Editing a minibinder against a Pasteurellaceae tetratricopeptide repeat protein

The starting design is a helical minibinder of 70 residues that rests its first two helices against a tetratricopeptide repeat protein from Pasteurellaceae, possibly a single domain of it. Nothing here is assayed: every structure and every effect on binding is a model's prediction.

Target: MLELLFLLLPIAAAYGWYMGHRSAKKDQDDISNKLSRDYVAGVNFLLSNQTDKAVDLFLDMLQKQEVENEIESNSQFEAELTLGNLFRSRGEVDRALRIHQALDRSPHYSFEQKLLAKQQLAKDFMTIGFYDRAENLYIMLVDEPDFAENALQQLLVIYQKRKNGRMQLI

Starting design: DEEKERRRRRVIKILKKVKKLLRSGSASGKIRSIAKKAIEVAEDVVEDDDDDDEIKELIKELKKELKKLK

Predicted structure:
């Protein structure tokens, strides 16, 4: 759990810092800064093991964006990605799947963001035992340098589970 | 048997990627552990399938690379 949080924090910080430097308009900067602060608050709740408060904050943050008709931002991607991860960890894998699949299929996010979504979607499939679907995603991820080591590890887990399943059927 | 061939191609892809990671000079215990497990999976495929010279050669190469890292 802490290892997952440590992996997410550097990526979220880099994206937030990069997006914060792109805006030239004062009003857009104010809104982007508010979203980034809310995301950081949600991450702080996670670091304090206050997972329910983190979920509540991320849900509230996303609802405010929809009501205000705010457009996609790096903070919105990170909040949705993290929310999906939290739903998976709480056993609500169906909600996690919907979120991560929507992120992967979105026309608005970068290739690198979609790789992050694919990785989480593959973990969702691993969690519910849909190993064929997880394998298809990990085979794609193995071609990407930053994702290859984890993808190889998970593919080997899948193949070991298939071996054990064959032996149990006997 | 299309499933068997798909599995074979994917195992070959996995072995080649593991070999590439081992050769990059990474001394990570995680990569060595992945390679040992990849060899085990590949040996299973060879045992269950007709002889596949490409998989057997990749197994041999991975074992050689692991020996160098010790």
């Amino acid at each position: 759990m802490l290892e997952l949080l440590f992996l997410l924090l550097p990526i979220a910080a880099a994206y937030g810092w990069y997006m914060g430097h792109r805006s030239a308009k004062k009003d857009q900067d104010d809104i982007s800064n508010k979203l980034s602060r809310d995301y950081v608050a949600g991450v702080n709740f996670l670091l304090s093991n206050q997972t329910d408060k983190a979920v509540d904050l991320f849900l509230d943050m996303l609802q405010k964006q929809e009501v205000e008709n705010e457009i996609e931002s790096n903070s919105q991607f990170e909040a949705e990605l993290t929310l999906g991860n939290l739903f998976r960890s709480r056993g609500e894998v169906d909600r996690a799947l919907r979120i991560h699949q929507a992120l992967d299929r979105s026309p608005h996010y970068s290739f690198e963001q979609k790789l992050l979504a694919k990785q989480q979607l593959a973990k969702d499939f691993m969690t519910i035992g849909f190993y064929d679907r997880a394998e298809n995603l990990y085979i794609m991820l193995v071609d990407e340098p930053d994702f290859a080591e984890n993808a190889l590890q998970q593919l080997l887990v899948i193949y070991q589970k298939r071996k054990n399943g064959r032996m149990q059927l006997i | 048997d299309e499933e068997k061939e798909r599995r074979r191609r994917r195992v070959i892809k996995i072995l080649k990627k593991v070999k590439k990671l081992l050769r990059s000079g990474s001394a990570s215990g995680k990569i060595r552990s992945i390679a040992k497990k990849a060899i085990e999976v590949a040996e299973d495929v060879v045992e269950d399938d007709d002889d596949d010279d490409e998989i057997k050669e990749l197994i041999k190469e991975l074992k050689k690379e692991l020996k160098k890292l010790k």

Residues numbered up to 70 are the binder's, and those above 100 are the target's. From helix 1, V11, I14 and V18 cover the target's L152, L155 and Y159. From helix 2, K37, A38 and V41 surround L156. Salt bridges ring this nonpolar center, joining R10 to E135, K13 and K17 to D143, K30 to E149, D44 to K163 and D48 to R166. Each trial edits the best design so far, called the parent sequence.

Trial 1. The edits are R to E at position 10 and K to R at position 30. With this variant, binding is expected to fall sharply relative to the parent sequence. No reliable complex emerges. R10 pairs with the target's E135, so an acid there plausibly turns attraction into repulsion, while R30 keeps the charge that faces E149.

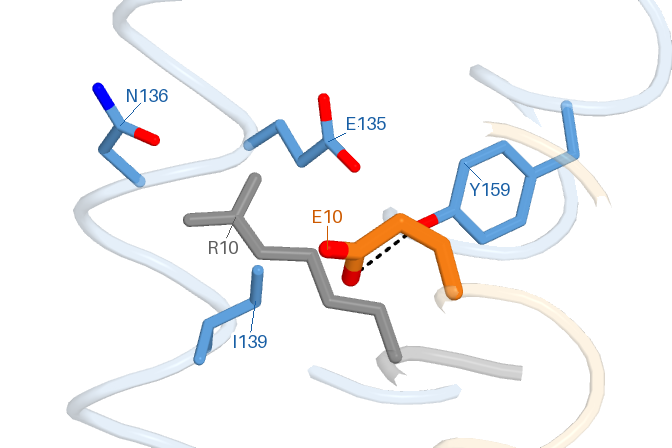
R to E at position 10 near target E135, N136 and I139, with the old side chain gray, the new one orange and target residues blue. Throughout, dashed lines are the polar contacts of just the one model drawn; the text follows the consensus of the predictions, so the two can differ.

Trial 2. K goes to E at position 37 and V to E at position 41, both in helix 2. As I read the prediction, the pair is a large loss for binding. Both parent residues lie against the target's L156, whereas E37 only grazes it and E41 retains just Y159. Uncovering that leucine may be the cost, though neither edit is isolated.

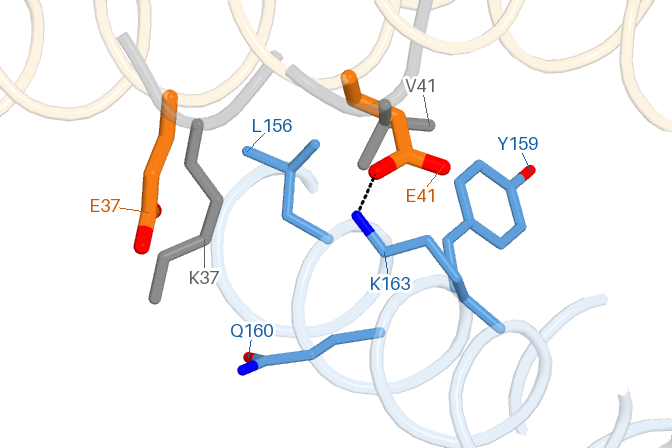
The edits to E at positions 37 and 41, with target L156, Y159, Q160 and K163.

Trial 3. The edits are S to N at position 28, K to L at 37, V to P at 41 and D to A at 44. Predicted effect on the target: probable severe impairment. The binder's placement is too uncertain to interpret. Proline likely disrupts helix 2 where it meets L156 and Y159, and alanine cannot keep D44's salt bridge to K163.

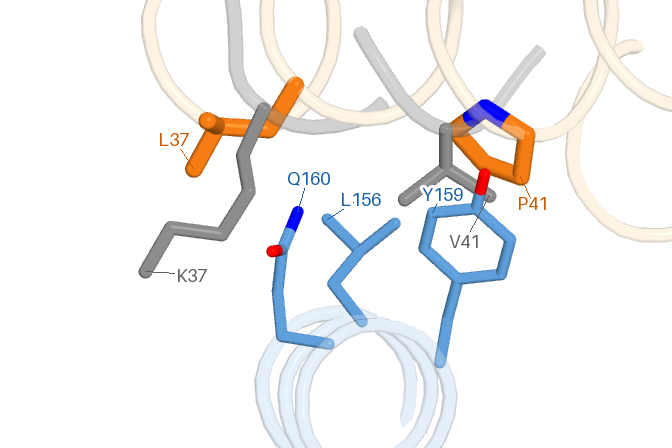
V to P at position 41 and K to L at 37, with target L156, Y159 and Q160.

Trial 4. R goes to D at position 7, R to L at 10, L to Y at 21 and A to V at 38. The modeled complex suggests that these edits tighten binding relative to the parent sequence. The binder shifts on the target. Where R7 sat beside the like-charged R166, D7 forms salt bridges with R162 and R166. L10 trades the arginine's polar bonds for nonpolar contact with L155, I158 and Y159, still touching E135. L21 only skimmed L152, but Y21 lies against V142, P145 and A148 and hydrogen-bonds to the V142 backbone. V38 stays on L156. Better matched charge and broader nonpolar cover could both contribute. All four edits carry forward into the new parent sequence.

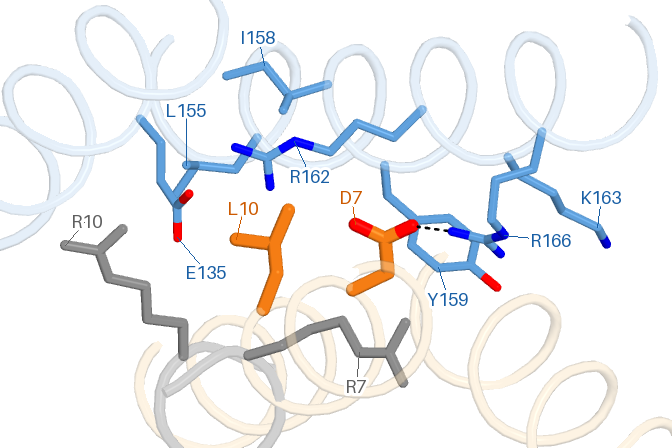
R to L at position 10 and R to D at 7, with target L155, I158, Y159, R162 and R166.

Trial 5. The edits are I to W at position 14, V to M at 18, K to F at 37 and V to F at 38. The binder bearing them is predicted to engage the target far less tightly than the parent sequence does. The model finds no dependable arrangement. The original residues already cover L152, L155 and L156, so several larger side chains may overcrowd this patch.

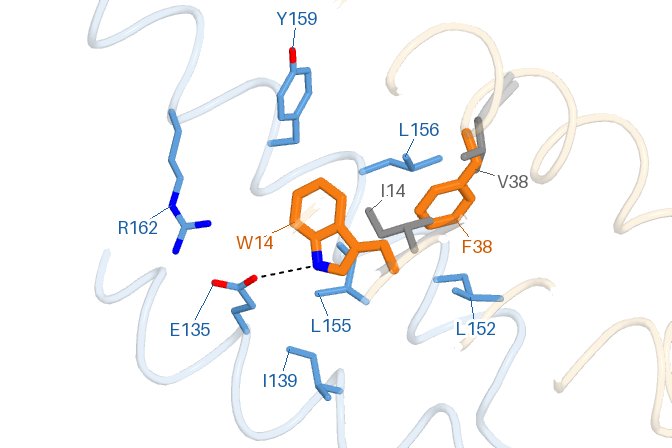
I to W at position 14 and V to F at 38, with target L152, L155, L156 and Y159.

Trial 6. R goes to G at position 6, L to V at 10, K to P at 17 and V to F at 41. Binding is expected to drop steeply from that of the parent sequence. The docking is unresolved. Glycine and proline probably destabilize helix 1, proline also removes K17's charge beside D143, and valine has less reach than leucine toward L155 and Y159.

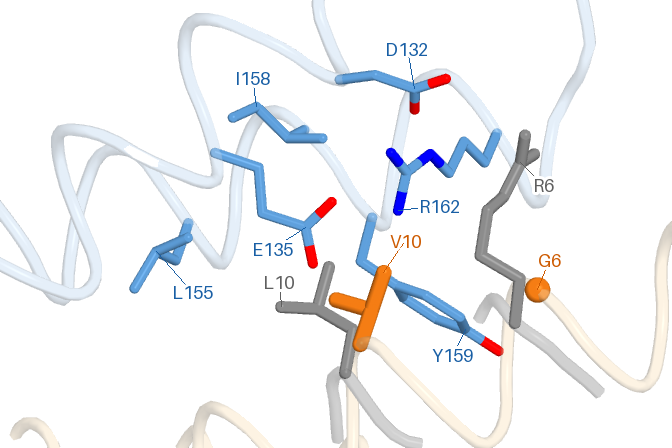
L to V at position 10 and R to G at 6, with target E135, L155, Y159 and R162.

Trial 7. The edits are R to K at position 6, I to L at 14, K to R at 20 and K to Q at 30. My reading of the model is that they are a loss for binding. K6 and R20 gain salt bridges to D132 and D143, while L14 and Q30 keep their predecessors' partners. Elsewhere, D44 pairs with K163, but D7 loses R162 and K13 loses E135. These mixed changes do not clearly explain the decline.

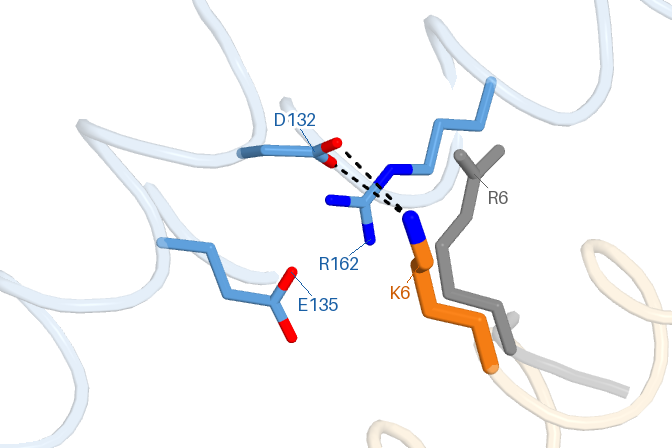
R to K at position 6, with target D132, E135 and R162.

Trial 8. L goes to R at position 10, I to F at 14, K to G at 20 and I to L at 34. Modeled effect on binding: probable heavy impairment. No trustworthy binding mode appears. Arginine returns a charge to a position that now faces L155, I158 and Y159, and F14 may be too bulky beside L155 and L156.

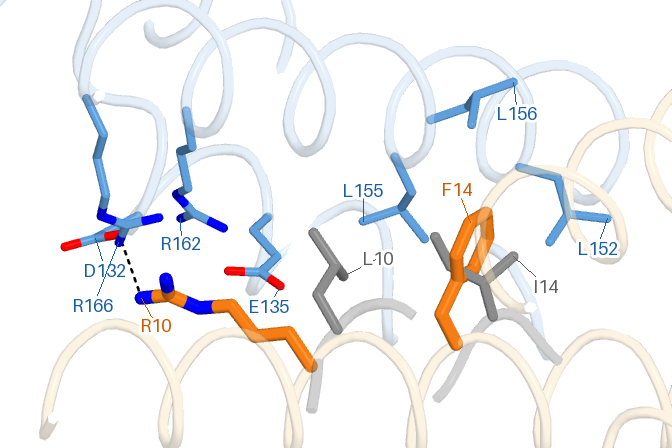
L to R at position 10 and I to F at 14, with target E135, L155, L156 and R162.

Trial 9. The edits are K to E at position 30, I to N at 34, V to L at 45 and D to E at 48. The modeled complex suggests that they greatly loosen binding compared with the parent sequence. E30 brings a negative charge up to the target's E149. I34 touches E149, L152 and Q153, but polar N34 keeps only Q153. L45 remains marginal, and E48 gains a salt bridge to K163. Repulsion and lost nonpolar contact seem to outweigh that gain.

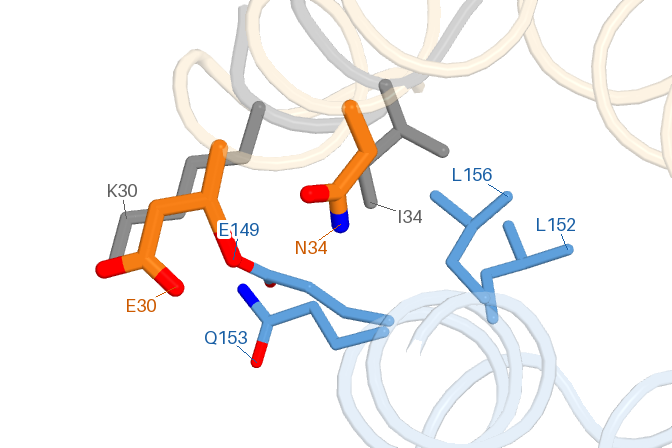
I to N at position 34 and K to E at 30, with target E149, L152, Q153 and L156.

Trial 10. Y goes to N at position 21 and V to Y at 41. The binder carrying this pair is predicted to hold the target less tightly than the parent sequence does. Y41 keeps Y159 and adds L156 and a hydrogen bond to Q160. Short N21, however, loses the tyrosine's backbone hydrogen bond and hardly reaches V142 or A148. I suspect the missing ring matters more.

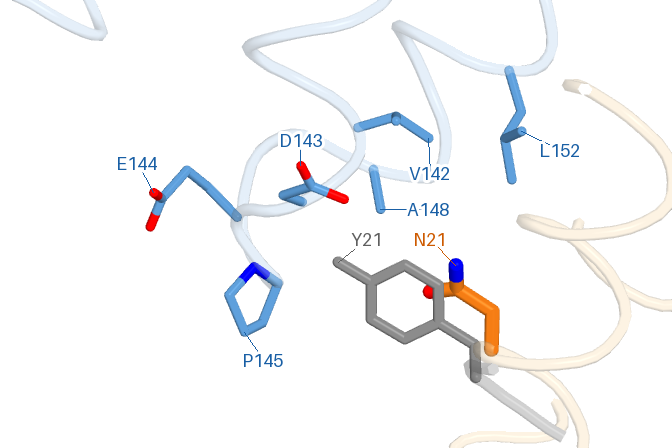
Y to N at position 21, with target V142, P145, A148 and L152.

Trial 11. The edits are L to H at position 10 and K to N at 17. Relative to the parent sequence, a large decrease in binding is expected. H10 hydrogen-bonds to E135 and touches I139, but abandons L155, I158 and Y159. N17 stays against V142 without the lysine's salt bridge to D143. A polar bond appears to be a poor substitute for the leucine's nonpolar contacts.

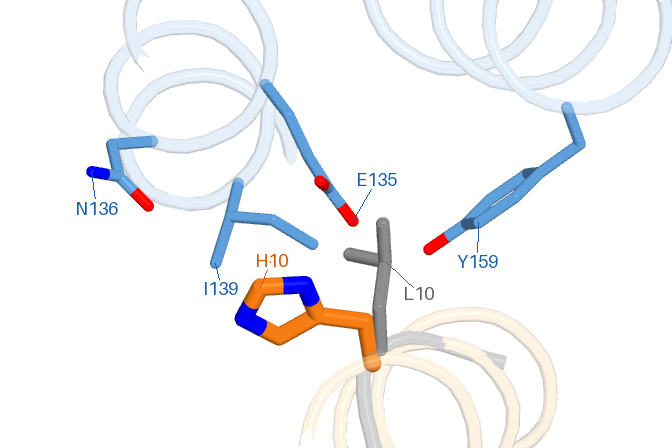
L to H at position 10, the old binder overlaid on the new pose, with target E135, N136, I139 and Y159.

Trial 12. E goes to M at position 3 and L to V at 10. I take the prediction as a major loss for binding. M3 leans against R166, which E3 scarcely reached. V10 retains only E135, again leaving L155, I158 and Y159. Although M3 is a confound, position 10 seems to need leucine's length as well as its nonpolar character.

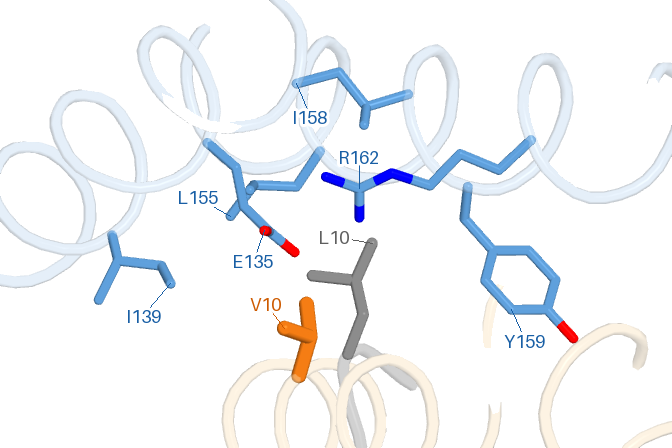
L to V at position 10, with target E135, L155, I158 and Y159.

Trial 13. The edits are K to M at position 4, D to L at 7, K to P at 13 and K to Y at 20. Computed effect on binding: probable strong impairment. The model cannot place the binder with confidence. Leucine cannot replace D7's salt bridges to R162 and R166, and proline likely distorts helix 1 opposite I139.

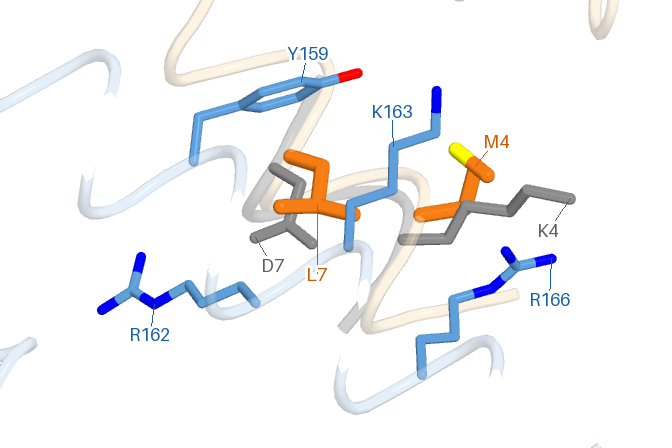
D to L at position 7 and K to M at 4, with target Y159, R162, K163 and R166.

Trial 14. R goes to H at position 6, K to N at 17, E to A at 47 and K to A at 60. The modeled complex suggests that binding stays about level with the parent sequence, which is retained. H6 leaves the like-charged R162 and R166 and hydrogen-bonds to E135. N17 loses D143 but touches V142 and L152. Positions 47 and 60 make no lasting target contact before or after. Tolerance of N17 points toward H10 as the trouble in trial 11. The D7–R162 and K13–E135 bridges also vanish, so their loss alone is unlikely to explain trial 7.

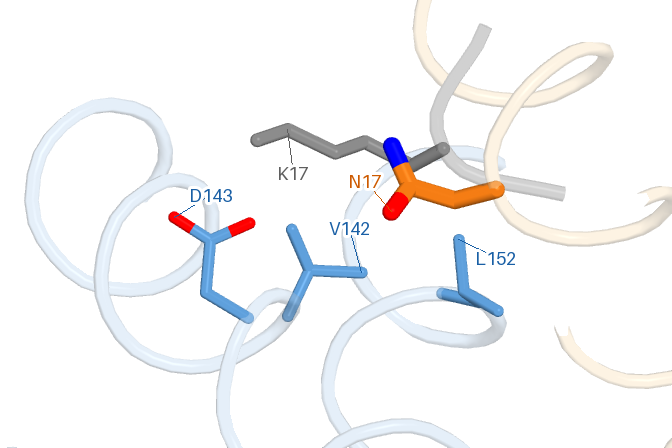
K to N at position 17, with target V142, D143 and L152.

Trial 15. The edits are K to F at position 13 and V to E at 41. The binder bearing them is predicted to engage the target more tightly than the parent sequence does. F13 gives up the lysine's salt bridge to E135 and extends its contact from I139 to V142 and L155, a nonpolar surface suited to a ring. E41 keeps Y159 and adds a hydrogen bond to Q160 and a salt bridge to K163. Either edit could drive the gain. E41 also appeared in trial 2, suggesting that E37 or the earlier pose was responsible there. Both edits join the parent sequence.

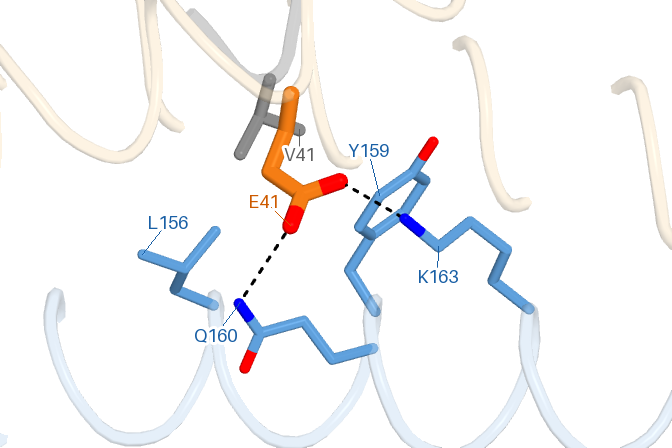
V to E at position 41, with target L156, Y159, Q160 and K163.

Trial 16. D goes to Q at position 7, I to F at 14, I to R at 31 and K to L at 37. Binding is expected to fall far below that of the parent sequence. Neutral Q7 loses the bridges to R162 and R166, R31 leaves E149, and L37 only brushes L156 and Q160. F14 adds Y159 to its contacts, but V11 loses Y159 and L10 loses L155. The ring may displace its neighbors, compounding the lost charge pairing.

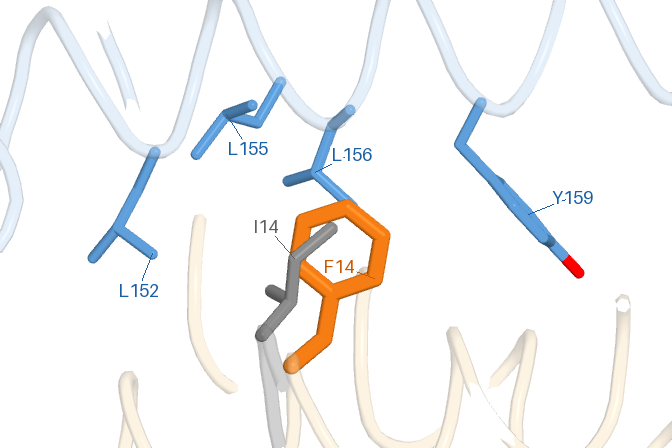
I to F at position 14, with target L152, L155, L156 and Y159.

The best design overall comes from trial 15 and carries D7, L10, F13, Y21, V38 and E41. Its interface is confidently modeled, and it is predicted to bind better than the starting design.

Final design: DEEKERDRRLVIFILKKVKKYLRSGSASGKIRSIAKKVIEEAEDVVEDDDDDDEIKELIKELKKELKKLK

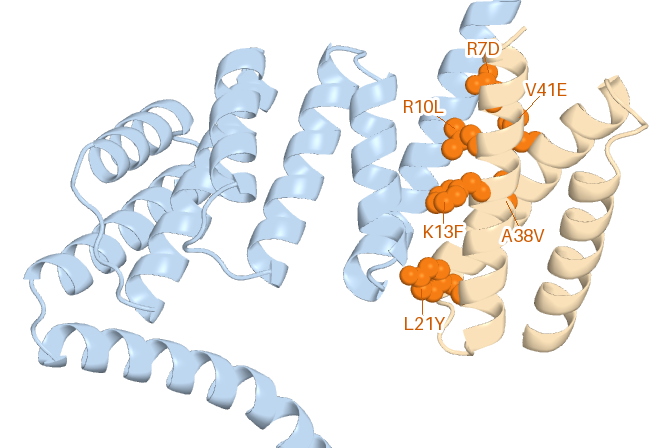
The whole final complex, with the target pale blue, the binder pale orange and side chains that differ from the start as orange spheres.

For this target, the predictions favor a nonpolar center bordered by matched charges, with the caveat that no edit is tested alone. Helix 1 does best with leucine at 10 against the target's L155 and Y159, an aromatic ring at 13 over I139 and V142, and tyrosine at 21 reaching A148 and the V142 backbone. Modest aliphatic side chains at 11, 14, 18, 34 and 38, together with the stem of K37, cover L152, L155, L156 and Y159. At the rim, the predictions favor acids at 7 and 41, facing R162, R166 and K163, and lysine at 30 beside E149. Positions 6 and 17 look more forgiving. They disfavor prolines in the binding helices, shorter or polar replacements for L10, large rings at 14, removal of the charge at 7, and an acid next to E149.